User: Which surface does this minibinder cover on its target, a DUF3846 domain-containing protein from a Kiritimatiellia bacterium?

Target: MNNVLCLGGDAEARDSNERNAKMTRAKVLKIPARGEWSFDEVETDGEGCIQLEAMQSLVGGDIERWCLQGHGLDGLDLFLDEEGKLKEKSYNPKATILSMILLHDDCIVGDAFVCGSDAEGNSVGLTESQELALRRRLSDLGI

Starting binder: SPSSEEAYEALKELYEILYRLAKKRGQYDDAEELKEAFDAFERNGGDPEEMFKKLIKIAREILRNQ

Computed backbone of the complex, before any changes:
């Protein structure tokens, strides 16, 4: 009946464990207003979607989303505090420079982060390819 | 709200990044414009928000010329 018992079990279990790990933790690029950027993992809903409360914690307020589509960073969103200027948060030079590749005229204040976006519009972790693209873009911009 | 020191440190960081970027891209007129603007700000003071807007305007020229 089952030709797969000897050969597929361990490989399928490892693949499933990798998929589950990617669904419980999501990699994001954190860009604090002060200090260096870093790639960190944040918790998800267990299905790979980053929870709103985690996103709010990353920026310290209600979130605002800036789409990075069409600038070599397809499928990525930049998030920031939608009320950061009202709260008089500090300027974020690195996030501001990153956002300027979108030809936006606005400065960014407060902590920001970048994550992926799926076809349904959910916020998800960065893939390895997206992380590499971000690292190259950060290097090209000198940040 | 950001202190005067926090605003200055952010402006300095923005200036330094943009200055290096302009030089790396061979946009030496833009690099000199940045330096002149920031040197005048350091010498004479001014409104940090207006300096931020000025640096951002120059940054757009640097990034647009790719």

Model: Its first and third helices cover a hydrophobic patch formed by the target's Tyr91, Pro93, Ile97 and Met100, bordered by charged Glu88, Lys94 and Asp105. Every structure and outcome here is predicted rather than measured. The binder ends at position 66, so higher numbers always belong to the target.

User: What do Glu13Arg and Glu49Ser do?

Model: This variant ranks worse, so the starting design remains the parent, the best so far. Binder Glu13 pairs with target Lys94. Arginine finds target Glu36 but puts a positive charge beside that lysine, which may outweigh Ser49's new backbone hydrogen bond to Tyr91.

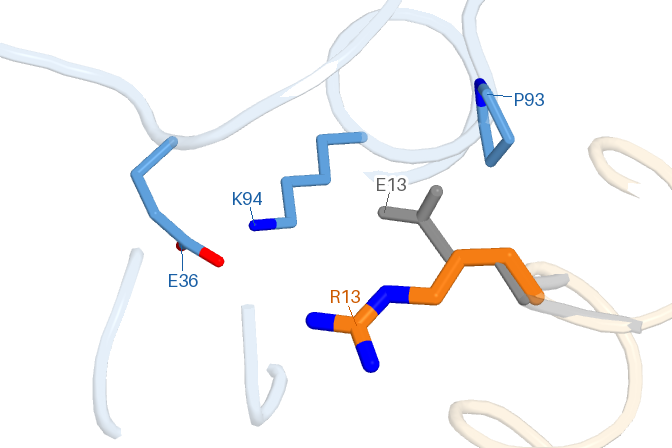
Glu13Arg near target Glu36, Pro93 and Lys94, with the old side chain gray, the new orange and target residues blue. Here and below, any dashes link polar atoms that lie close in one sampled model; some don't hold up in repeat predictions, and the text doesn't count them.

User: And Pro2Arg with Glu49Asp?

Model: The pair comes out ahead and is carried forward. Both original residues only graze the target. Arg2 hydrogen-bonds to the backbones of Glu88 and Lys89 and lies against Tyr91, while Asp49 hydrogen-bonds to Tyr91. Arginine supplies donors that proline lacks, though either substitution could account for the gain.

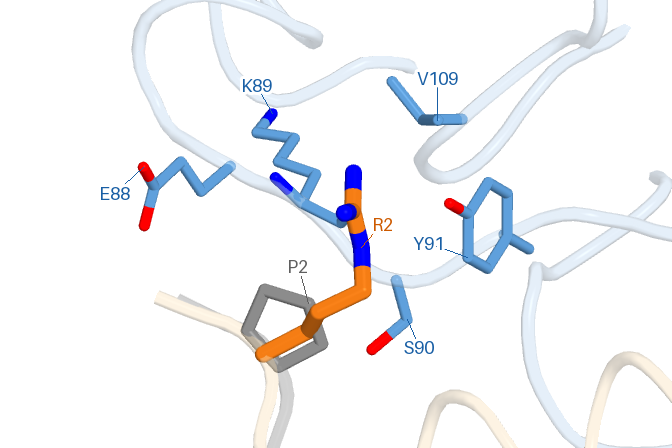
Pro2Arg beside target Glu88, Lys89, Ser90 and Tyr91.

User: What about Lys53Met, Ile56Val and Arg60Leu?

Model: Together they rank better, giving a new parent. Met53 reaches target Asp106 and Cys107, where lysine has no lasting contact. The smaller Val56 keeps only Met100, and Leu60 trades a hydrogen bond to the Leu103 backbone for packing against Met100 and Leu103. Nonpolar coverage plausibly suits this edge.

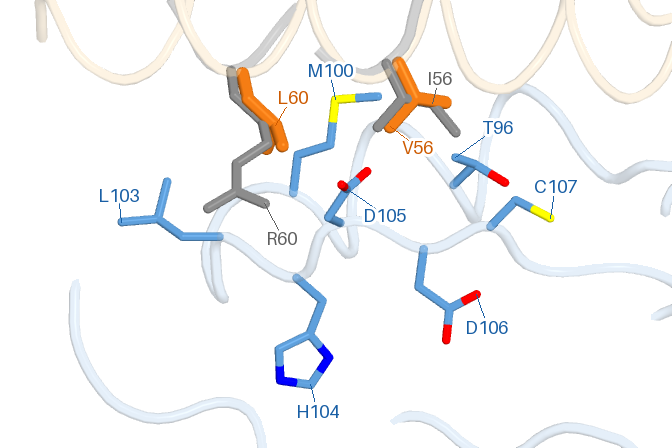
Ile56Val and Arg60Leu near target Met100, Leu103 and Asp105.

User: How do Ala10Ile, Phe52Gln and Leu60Val fare?

Model: They rank far worse and are dropped. Ile10 adds contact with target Arg34, Gln52 loses Pro93, and Val60 retains only Leu103. Crowding at position 10 or a polar amide on the hydrophobic patch could be responsible.

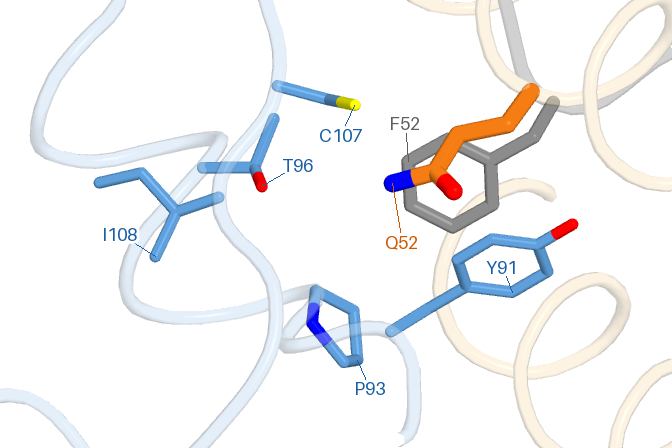
Phe52Gln beside target Tyr91, Pro93 and Cys107.

User: Arg2Thr, Glu13Asp and Met53His?

Model: This variant falls far behind the parent. Thr2 still bonds to the target backbone but leaves Tyr91, Asp13 pairs with target Arg34 instead of Lys94, and His53 only brushes Cys107. These losses probably add up.

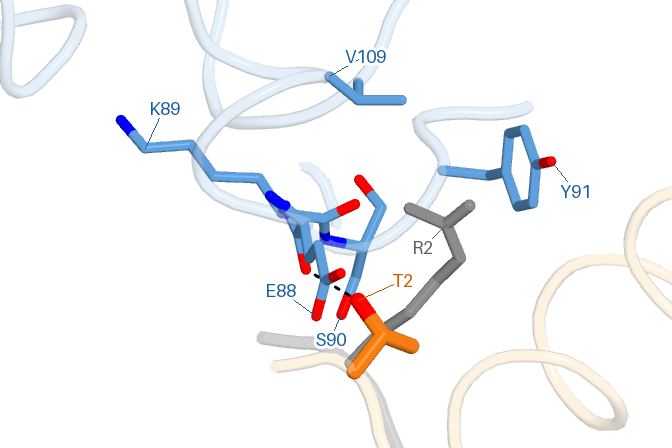
Arg2Thr along target Glu88 through Tyr91.

User: What happens with Ala10Ser and Leu60Ala?

Model: The ranking is about level, so the parent stays. Ser10 loses target Pro93, and Ala60 gives up most of leucine's packing. Binder Val56 picks up Asp105 and Asp106, perhaps compensating.

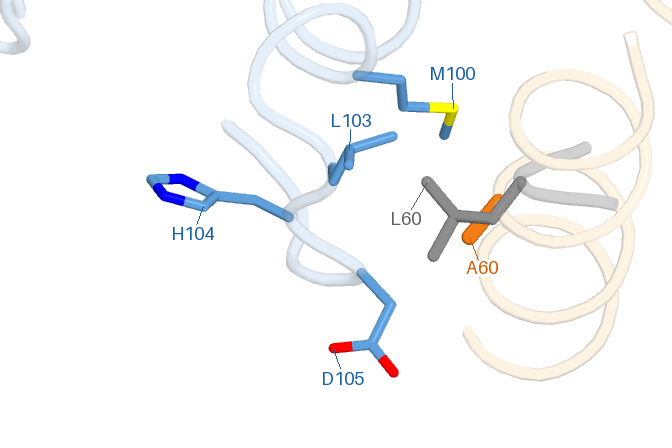
Leu60Ala near target Met100, Leu103, His104 and Asp105.

User: And Arg20Leu, Phe52Leu and Lys57Gln?

Model: They make little predicted difference and are not kept. Position 20 hardly engages the target either way, Leu52 holds Tyr91 and Cys107 without Pro93, and Gln57 forfeits a salt bridge to Asp105. That bridge appears dispensable here.

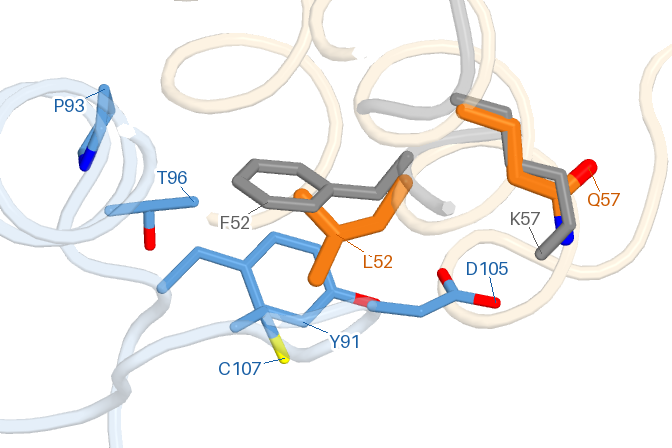
Phe52Leu and Lys57Gln with target Tyr91, Pro93, Asp105 and Cys107.

User: How about Arg2Val with Ile17Met?

Model: They are expected to hurt, so the parent stands. Met17 adds target Pro93 and Lys94 to isoleucine's contacts, but Val2 loses arginine's hydrogen bonds to the target loop. That loss may dominate, or methionine may fit less well despite reaching more.

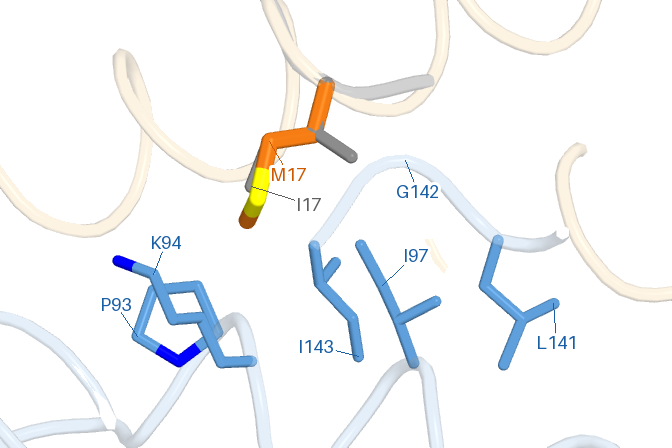
Ile17Met among target Pro93, Lys94, Ile97 and Ile143.

User: Lys24Arg and Phe52Ala?

Model: The variant roughly ties with the parent and is set aside. Position 24 shifts its hydrogen bond from the target's Ser139 backbone to that of Asp140. Ala52 loses Pro93, while binder Ala7 and Leu11 settle against Tyr91, possibly making up for the missing ring.

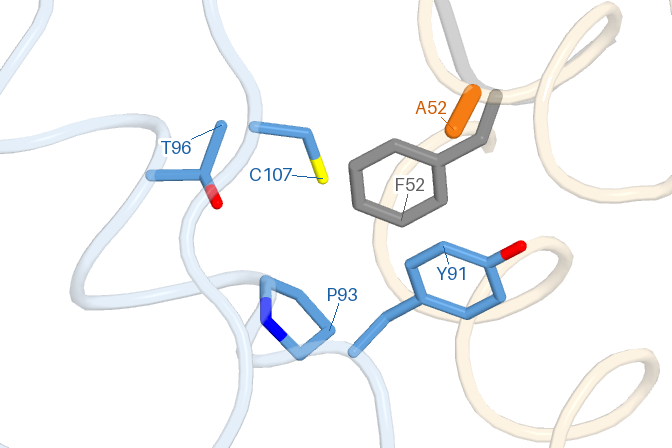
Phe52Ala facing target Tyr91, Pro93 and Cys107.

User: What of Ser1Gln, Phe52Tyr and Glu61Ile?

Model: The ranking hardly moves, and the parent is unchanged. Gln1 still rests on target Glu88, Tyr52 keeps Tyr91 and Pro93 but loses Cys107, and position 61 stays off the interface. Position 52 seems fairly permissive.

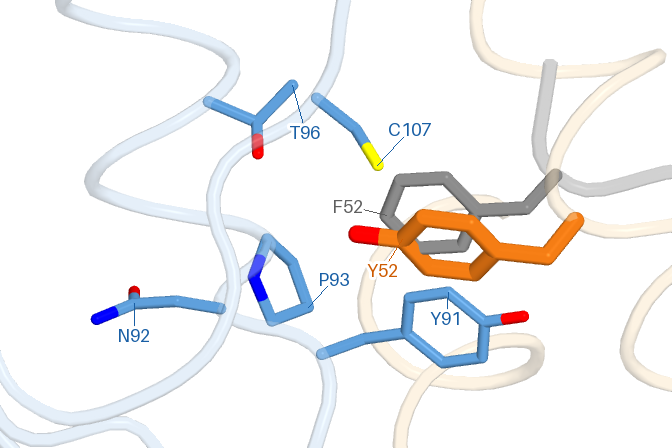
Phe52Tyr near target Tyr91, Pro93 and Cys107.

User: And Glu6Asp together with Ala10Ser and Leu60Ala?

Model: They come out about even and are not adopted. Asp6 keeps the hydrogen bond to target Ser90, and both it and Ser10 bond to target Arg34. These polar gains may offset reduced packing at positions 10 and 60, although that pair is also neutral without Asp6.

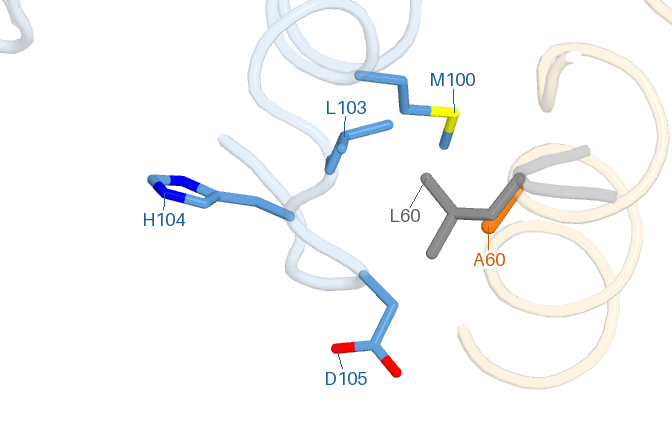
Leu60Ala opposite target Met100, Leu103 and Asp105.

User: What does Leu21Ser do?

Model: It is expected to help, and joins the parent. Leucine rests against target Leu141, whereas serine only skims Asp140 and Leu141. Elsewhere, binder Ala7 gains Tyr91 and binder Glu9 loses its salt bridge to target Arg34. These contacts do not readily explain the improvement.

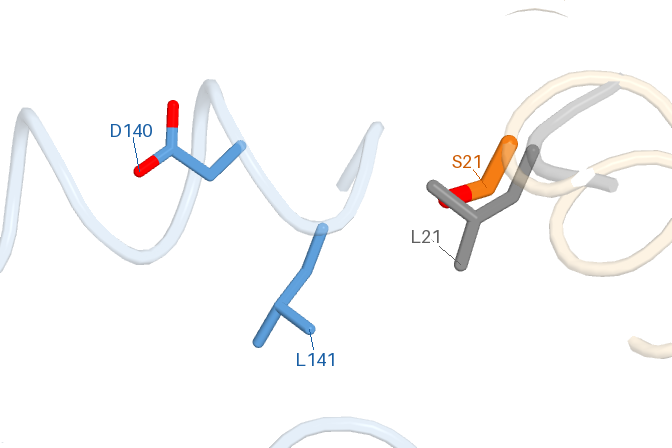
Leu21Ser beside target Asp140 and Leu141.

User: And Leu14Trp?

Model: It ranks worse, so leucine stays. Leucine contacts target Ile97, while tryptophan also spreads over Pro93, Thr96 and Met100. Binder Val56 loses Met100, suggesting that the bulky ring disturbs neighboring packing.

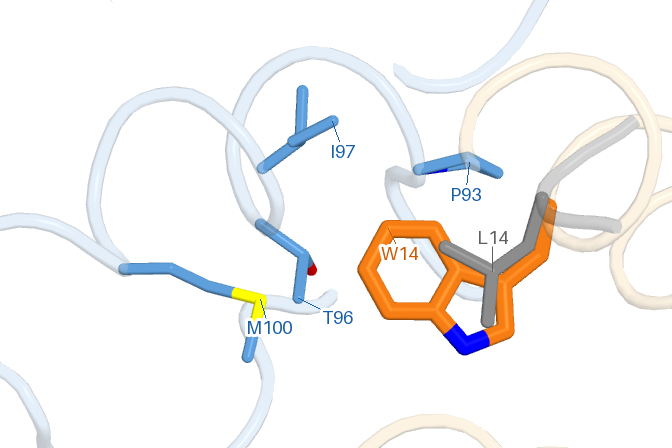
Leu14Trp over target Pro93, Thr96, Ile97 and Met100.

User: How do Ser1Asp, Glu6Arg and Leu63Phe compare?

Model: They come out behind and are discarded. Phe63 extends from target Met100 to Ile101 and Leu103, but Asp1 leaves Glu88, and Arg6 exchanges the Ser90 hydrogen bond for a place near target Arg34. Binder Arg2 also loses its bonds to the target backbone. Like charges may be unsettling this end of the binder.

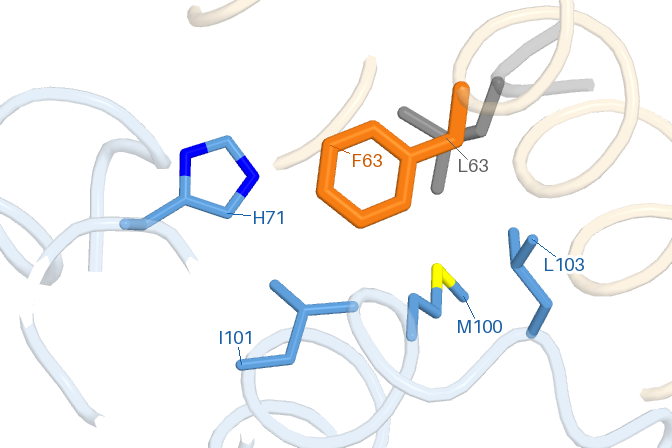
Leu63Phe near target Met100, Ile101 and Leu103.

User: What about Ile17Phe?

Model: It ranks far worse, and isoleucine remains. Isoleucine spans target Ile97 and Ile143. Phenylalanine keeps only Ile97, and binder Leu18 loses its own contact there. The rigid ring probably fits this site poorly.

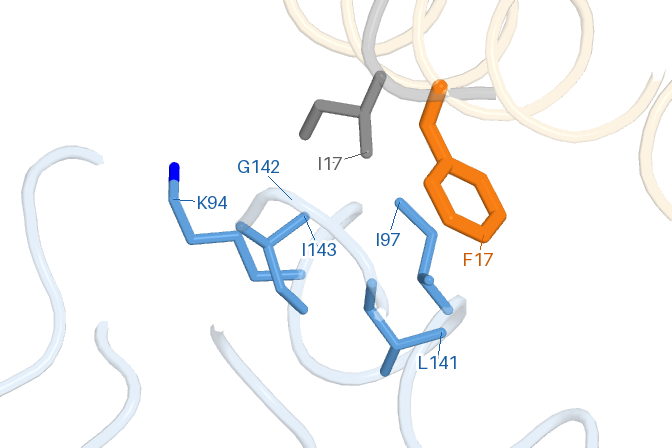
Ile17Phe with target Ile97, Leu141 and Ile143.

User: And Arg2Gly, Glu13Trp and Leu18Met?

Model: The prediction puts them far behind the parent. Gly2 retains only the backbone bond to target Glu88, Trp13 replaces the Lys94 salt bridge with packing, and Met18 scarcely reaches leucine's partner, Ile97. Any of these could contribute.

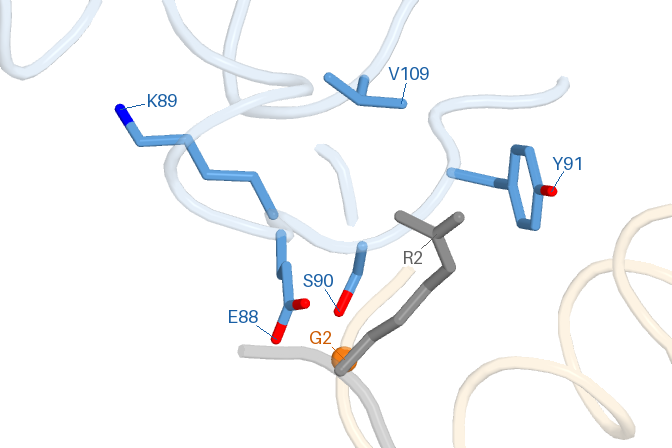
Arg2Gly alongside target Glu88 through Tyr91.

User: Which design is best overall?

Model: The one carrying Pro2Arg, Leu21Ser, Glu49Asp, Lys53Met, Ile56Val and Arg60Leu. It ranks far better than the start, with a confidently predicted interface.

Final binder: SRSSEEAYEALKELYEILYRSAKKRGQYDDAEELKEAFDAFERNGGDPDEMFMKLVKIALEILRNQ

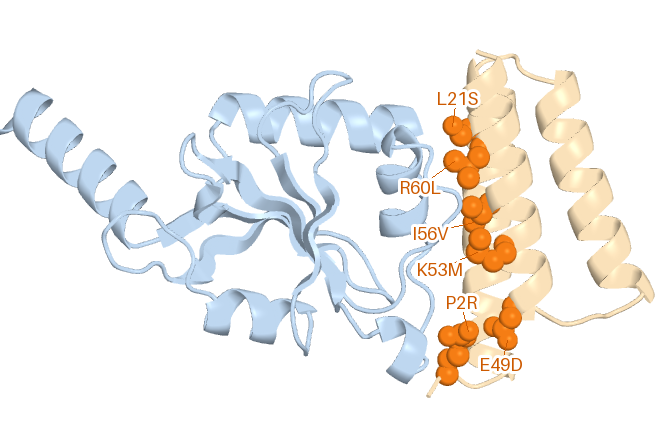
The final complex, with the target pale blue, the binder pale orange and substituted side chains as orange spheres.

User: So what does this target want from a binder?

Model: The predictions favor aliphatic side chains on the hydrophobic patch: binder Leu14, Ile17 and Leu18 against target Ile97, and Val56, Leu60 and Leu63 around Met100, with Met53 reaching Cys107. At the rim they favor Arg2 bonding to the target loop, Asp49 to Tyr91, and Glu13 opposite Lys94, though that evidence comes from combined substitutions. Serine is preferred to leucine at position 21.

In the combinations tried, position 52 tolerates leucine, alanine or tyrosine, and position 60 tolerates alanine. The predictions argue against large aromatics at 14 and 17 and, less directly, against bulk at 10, glutamine at 52, and positive charges at 6 or 13 facing the target's Arg34 and Lys94.